An isoleucine exposed on a helix of the target, DNA polymerase V, is the landmark of this site, with a lysine and a phenylalanine close by on the same helix. The binder is a nanobody, numbered sequentially along its chain. Every structure and effect on binding here is a prediction, presumably a reasonable one, and none has been measured.

Target sequence: MPRTADIKTAFIAAIQLNPKGYQYLRTESFIEKLREYNWHFTRSDANAWIKRYQQDFVDKTTDHSDNRYWILRNMGRVQ

Starting nanobody: QVQLVESGGGLVQAGGSLRLSCAASGSFFSLIFMGWYRQAPGKQRELVAAIVNGSKLVYGDFVKGRFTISRGNAKNTVYLQMNSLSVEDTAVYYCAALVLGRSGALKQYWGQGTQVTVSS

The predicted pose of the binder on its target:
């Protein structure tokens, strides 16, 4: 049985790091992790959830795809 | 809330090795990302190595098998074994973490940096 807490767990599990050092995820990667927890989101559901609950991830998609490219803002900054 | 403490930097001859360590302390639920960036004078900061979600290893392209990131027995500690060092590796090395805080927010933390100097 899927649990609401598993949605955030799936989101965190989808976070990747590119060799330039940016932390990011693609919408489809989030959806794939959600399926492992028996959650079934459309791209629209997943994008809405990210926009609502993960405010530090910025949409940097360049190809107009609903498989959005989300980048964690302020990655790599020395504080 | 979270503090990253680096150690292990210093002066080393070209071809030599160093091992950096970083320990995370403070109040948090989990570490999402923990790893190392470096910055040489006049250059942009660049990824060296990281462990993502506790299991995925990512290396910067310049590493070319010379460096290895690993976890210590304590789950909040990472090590960077640096072998075959050259003058181009001279930089300040910063520990970095992405943390799931007690509030449920994801937050980034950085250490103060440790100097690595490679002499020819």
């Amino acid at each position: 049985m899927p649990r609401t807490a598993d949605i955030k767990t799936a989101f965190i599990a989808a976070i990747q790091l590119n060799p330039k050092g940016y932390q990011y995820l693609r919408t489809e990667s989030f959806i794939e992790k959600l399926r492992e927890y028996n959650w079934h989101f459309t791209r629209s559901d997943a994008n809405a959830w990210i926009k609502r609950y993960q405010q530090d991830f910025v949409d940097k998609t360049t190809d107009h795809s609903d498989n959005r490219y989300w980048i964690l803002r302020n990655m790599g900054r020395v504080q | 809330q979270v503090q990253l403490v680096e150690s292990g930097g210093g002066l080393v001859q070209a071809g030599g090795s160093l091992r950096l360590s970083c320990a995370a302390s403070g109040s948090f639920f989990s570490l999402i990302f923990m790893g190392w960036y470096r910055q040489a004078p006049g250059k942009q900061r660049e990824l060296v190595a990281a462990i993502v979600n506790g299991s995925k290893l990512v290396y910067g392209d310049f590493v070319k098998g010379r460096f290895t990131i690993s976890r210590g027995n304590a789950k909040n500690t990472v090590y960077l074994q640096m072998n075959s060092l050259s003058v181009e590796d001279t930089a300040v090395y910063y520990c970095a973490a992405l943390v799931l805080g007690r509030s449920g927010a994801l937050k980034q933390y950085w250490g103060q940096g440790t100097q690595v100097t490679v002499s020819s």

At the outset, the binder's Ile32 and Leu100 rest on that isoleucine, Ile12. Its Phe33, Leu47, Val52 and Val58 gather around target Leu17 on a strand, while its Gln108 and Trp110 reach the target's C-terminal loop.

## Position 106

With isoleucine in place of Leu106 in CDR3, binding probably persists unchanged. The side chain trades target Phe57 for Phe11, one aromatic partner for another, and the starting design stays.

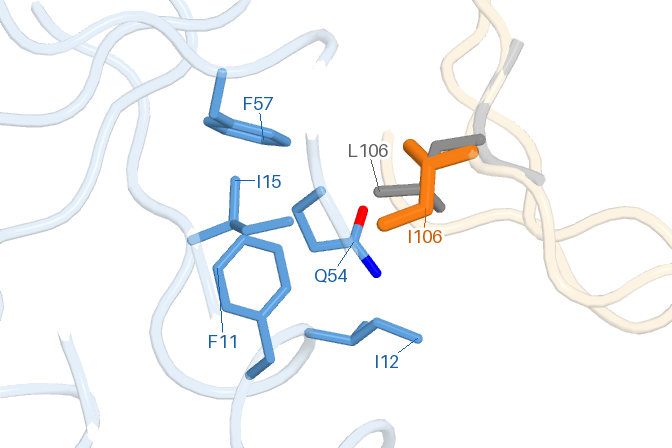
Isoleucine in place of Leu106, with the old side chain gray, the new one orange, and target Phe11, Ile12 and Phe57 among the blue residues. Only one of the repeated predictions is pictured each time, with dashes for its possible hydrogen bonds; the text goes by what most predictions agree on, which may be fewer bonds.

## Position 100

Proline in place of Leu100 in CDR3 is expected to leave the complex about as stable. The ring still covers target Ile12, and the backbone of binder Gly104 gains a hydrogen bond to target Gln54. The edit is not kept.

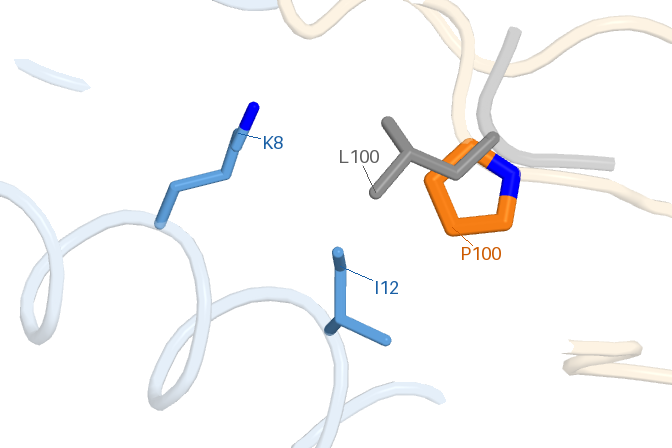
Proline in place of Leu100, beside target Lys8 and Ile12.

## Positions 105 and 108

With glutamate in place of Ala105 and leucine in place of Gln108, the nanobody is predicted to bind about as tightly as before. Glu105 only grazes target Lys8. Leu108 stays against target Met75 but cannot make glutamine's hydrogen bonds to the backbone of target Arg73 and Asn74. Neither CDR3 edit is retained.

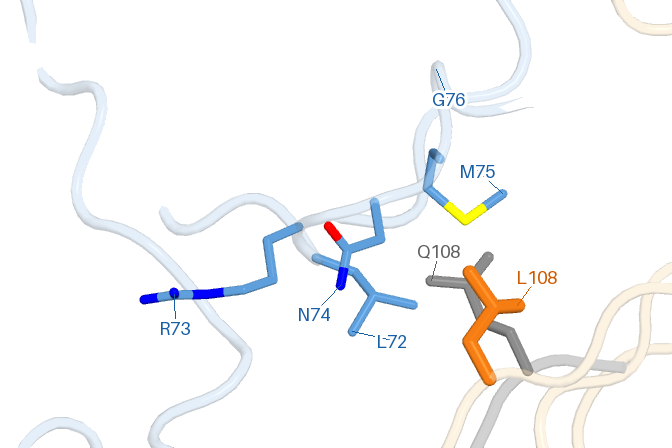
Leucine in place of Gln108, beside target Arg73, Asn74 and Met75.

## Position 106

With threonine in place of Leu106, the modelled binder performs like the best design so far, which stands. Threonine meets target Phe11 and hydrogen-bonds to Gln54 through both side chain and backbone, perhaps offsetting the lost contact with target Phe57.

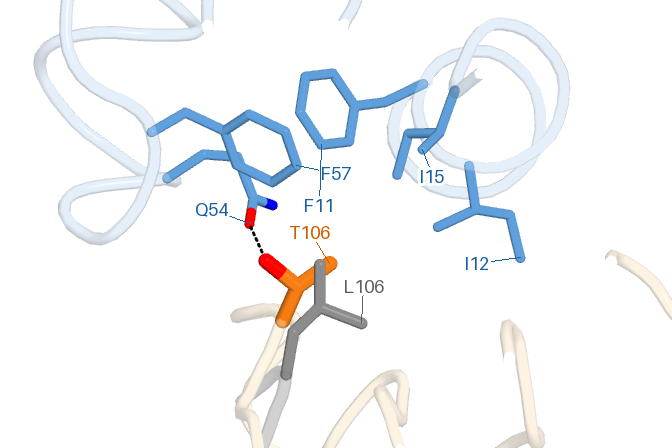
Threonine in place of Leu106, near target Phe11, Gln54 and Phe57.

## Positions 100 and 106

With lysine in place of Leu100 and isoleucine in place of Leu106, the predicted interaction loses strength, and the pair is dropped. Lys100 still lies on target Ile12, while Ile106 touches target Phe11 and Ile12. Since the isoleucine alone is neutral, suspicion falls on the lysine, whose charge may sit poorly near target Lys8.

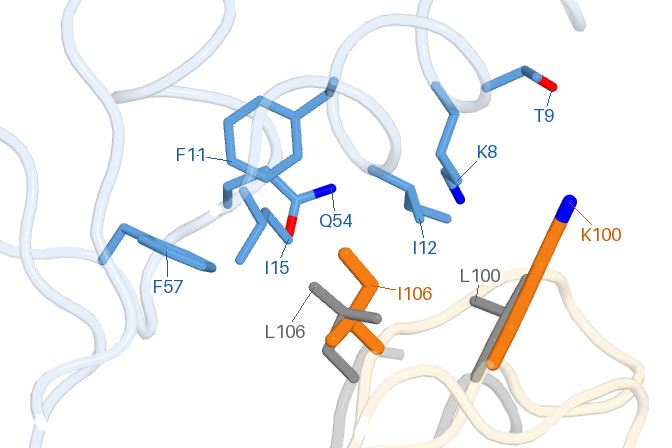
Lysine in place of Leu100 and isoleucine in place of Leu106, with target Lys8, Phe11 and Ile12.

## Position 32

With phenylalanine in place of Ile32 in CDR1, binding probably stays much the same. The ring extends from target Ile12 to Ile15, but binder Val52 comes off target Leu17, so gains and losses may cancel. Ile32 remains.

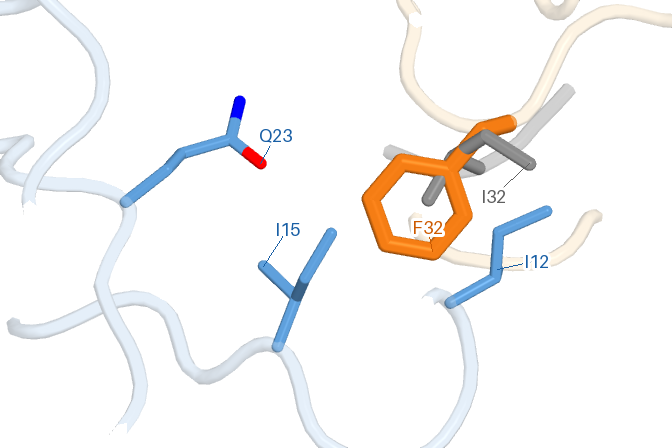
Phenylalanine in place of Ile32, with target Ile12, Ile15 and Gln23.

## Position 53

Histidine in place of Asn53 in CDR2 is expected to strengthen the complex. Asparagine merely brushes target Ile12, Ala13 and Ile15, whereas histidine settles against Ile12. Its flat ring plausibly offers more packing surface while staying polar enough for the end of a helix. This becomes the best design so far.

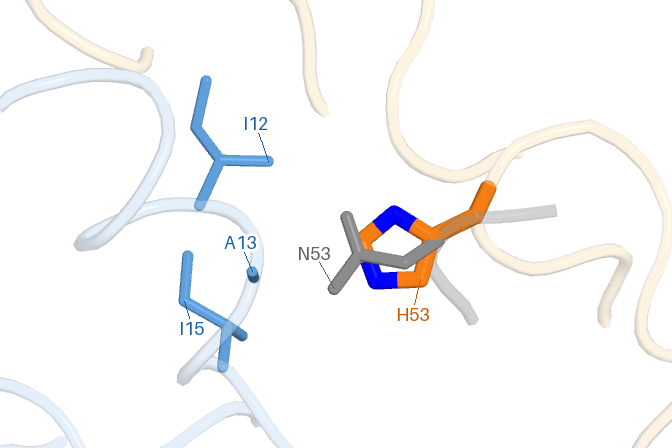
Histidine in place of Asn53, beside target Ile12, Ala13 and Ile15.

## Positions 50 and 53

With tryptophan in place of both Ala50 and His53, the nanobody is predicted to bind less tightly. Trp50 reaches target Leu17, but binder Phe33 loses that contact. Trp53 finds no lasting partner, and binder Leu100 also leaves target Ile12. Either bulky ring could be responsible, and both are discarded.

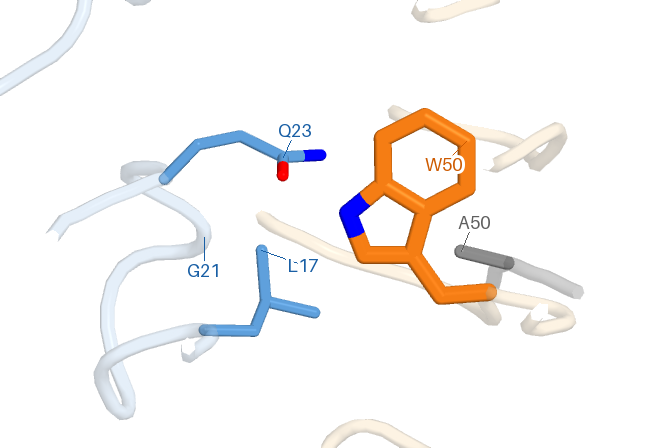
Tryptophan in place of Ala50, near target Leu17, Gly21 and Gln23.

## Position 104

With serine in place of Gly104 in CDR3, the modelled binder matches the best design so far. The hydroxyl hydrogen-bonds to target Lys8, but binder Leu100 slips off target Ile12, possibly an even trade. Glycine stays.

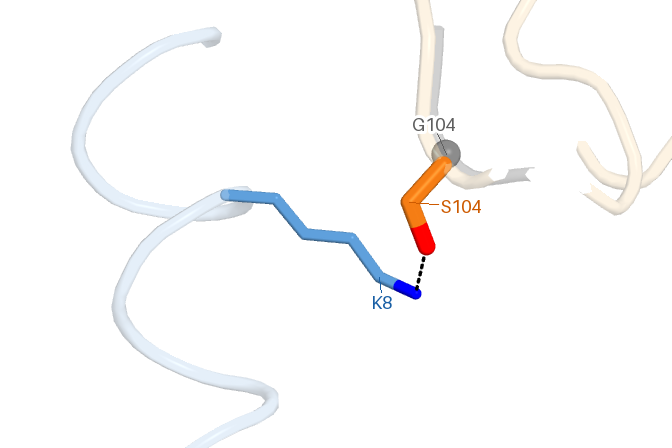
Serine in place of Gly104, beside target Lys8.

## Positions 98 and 106

With asparagine in place of Leu98 and histidine in place of Leu106, the computed interaction weakens. Asn98 exchanges target Leu72 for packing and a hydrogen bond at Gln23. In the best design so far, Leu106 lies against target Phe11, Ile12 and Phe57; histidine keeps only Phe57 of these and hydrogen-bonds to target Gln54. The polar contacts apparently fail to repay the lost hydrophobic ones, and neither edit is kept.

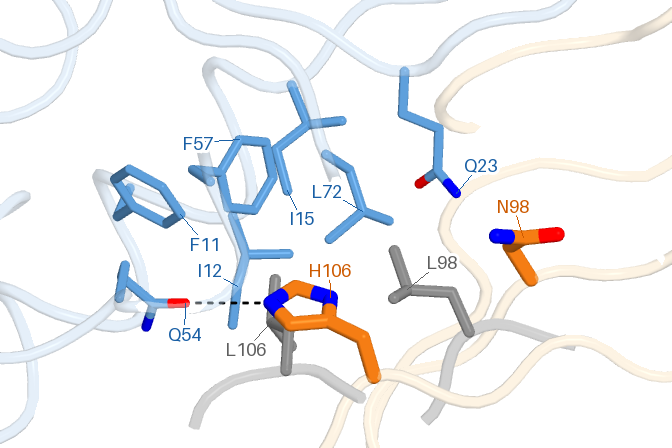
Asparagine in place of Leu98 and histidine in place of Leu106, with target Gln23, Gln54, Phe57 and Leu72.

## Positions 33 and 100

With tyrosine in place of Phe33 in CDR1 and arginine in place of Leu100, binding probably holds level, and neither is adopted. Tyr33 keeps its packing and adds a hydrogen bond to target Gln23. Arg100 stays on target Ile12, leaves Lys8 and hydrogen-bonds to Thr9. Positive charge at binder position 100 is therefore not always costly, so charge alone may not explain the lysine result.

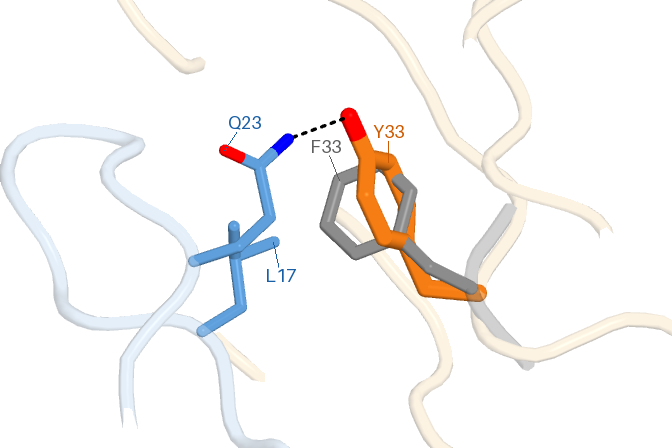
Tyrosine in place of Phe33 near target Leu17 and Gln23, with the old binder laid onto the new pose.

## Positions 52 and 53

Isoleucine in place of Val52, with asparagine in place of His53, is expected to weaken the complex greatly. Ile52 sits more fully on target Leu17, but Asn53 again only skims the target helix, and binder Leu106 loses target Phe57. Undoing the histidine likely explains part of the drop, though the share due to Ile52 is unknown. Both edits are dropped.

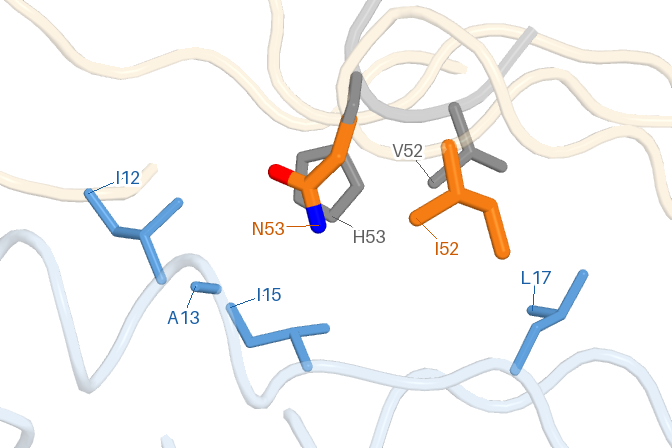
Isoleucine in place of Val52 and asparagine in place of His53, with target Ile12, Ala13, Ile15 and Leu17.

## Positions 58 and 106

With tyrosine in place of Val58 in CDR2 and glutamate in place of Leu106, the nanobody is predicted to bind far less tightly. Tyr58 hydrogen-bonds to the backbone of target Leu17, and Glu106 makes a salt bridge with target Lys8 and a hydrogen bond to Gln54. Yet its contacts with target Phe11 and Phe57 are gone. Stripping water from a carboxylate in this greasy patch may cost more than the bridge returns, although the tyrosine could share the blame. Neither is kept.

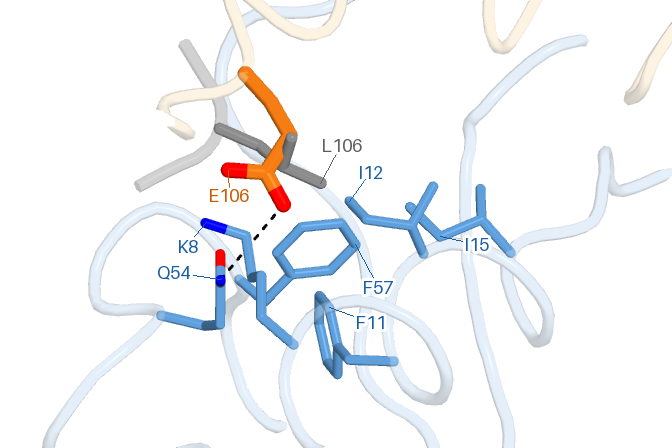
Glutamate in place of Leu106, among target Lys8, Phe11, Gln54 and Phe57.

## Position 107

With arginine in place of Lys107 in CDR3, the modelled binder performs like the best design so far. Lysine's salt bridge to target Asp56 disappears and arginine finds no stable substitute, suggesting that the bridge is worth little. Lysine stays.

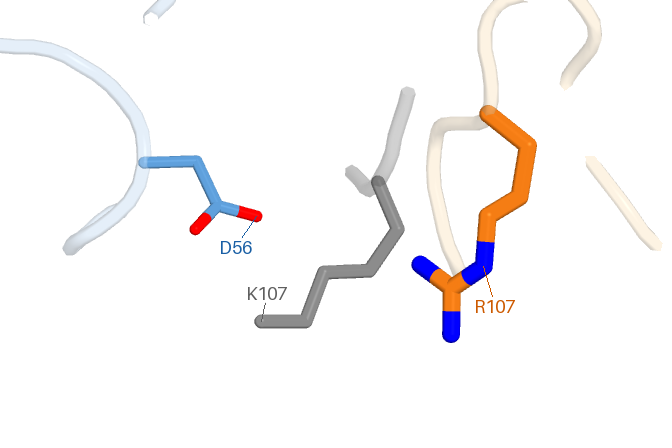
Arginine in place of Lys107, with target Asp56.

## Positions 30 and 106

With leucine in place of Ser30 in CDR1 and isoleucine in place of Leu106, the predicted interaction gains strength, and both are carried forward. Leu30 just reaches target Ile12, where serine made no lasting contact. Ile106 keeps leucine's partners and adds packing against target Ile15 and Gln54. That fuller fit is a tempting explanation, but the same edit is neutral in the starting design, so the gain may depend on Leu30 or His53.

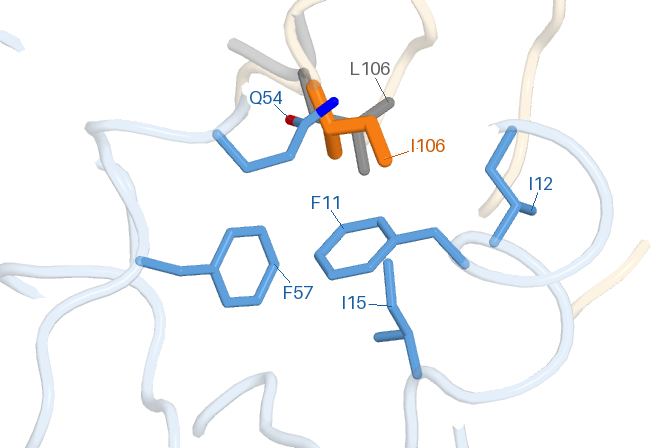
Isoleucine in place of Leu106, among target Phe11, Ile12, Ile15, Gln54 and Phe57.

## Positions 33 and 100

With threonine in place of Phe33 and phenylalanine in place of Leu100, binding probably improves, and both are kept. Thr33 gives up target Leu17 and hydrogen-bonds to Gln23, while Phe100 spreads across target Lys8 and Ile12. Binder Ile32, Leu47 and Val52 pick up target Ile15, Pro19 and Leu17, respectively, though His53 leaves target Ile12 and CDR3 loses its backbone bonds to target Gln54. The interface seems to resettle, and neither edit can be credited alone.

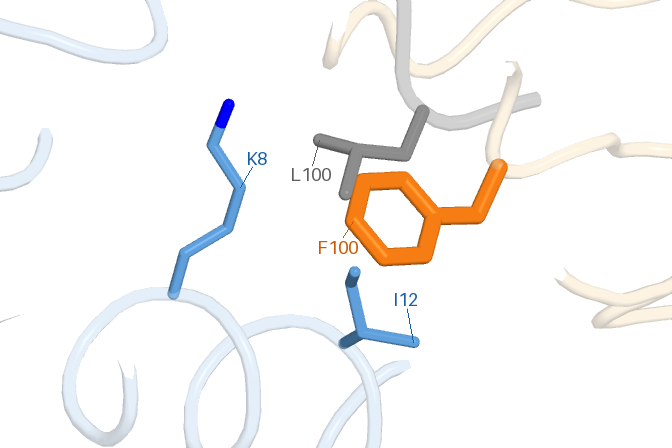
Phenylalanine in place of Leu100, beside target Lys8 and Ile12.

## What this target wants

The best design overall carries Leu30, Thr33, His53, Phe100 and Ile106. It is predicted to be a far better binder than the starting nanobody, and its interface is modelled with confidence.

Final nanobody: QVQLVESGGGLVQAGGSLRLSCAASGSFFLLITMGWYRQAPGKQRELVAAIVHGSKLVYGDFVKGRFTISRGNAKNTVYLQMNSLSVEDTAVYYCAALVFGRSGAIKQYWGQGTQVTVSS

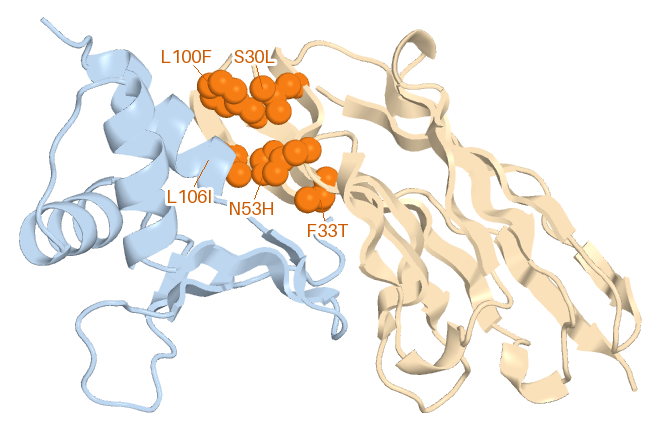
The whole final complex, with the target pale blue, the binder pale orange and the side chains that differ from the start as orange spheres.

The predictions favor hydrophobic cover over target Phe11, Ile12 and Ile15, supplied by an aliphatic side chain at binder position 106 and nonpolar ones at 32 and 100. At 53 they favor histidine, the only edit to help on its own, which ends up hydrogen-bonded to the backbone of target Ala13 and Ile15. A small polar residue at 33 suits target Gln23, at least alongside binder Phe100. Binder Leu47 and Val52 cover target Leu17, while the framework's Tyr37 and Trp110, never varied, hydrogen-bond to the target backbone.

The predictions disfavor the combinations that put glutamate or histidine at 106, lysine at 100, tryptophans at 50 and 53, or isoleucine at 52 with asparagine at 53. An added hydrogen bond or salt bridge is no guarantee of a predicted gain here, particularly when it costs packing on the hydrophobic patch around target Ile12.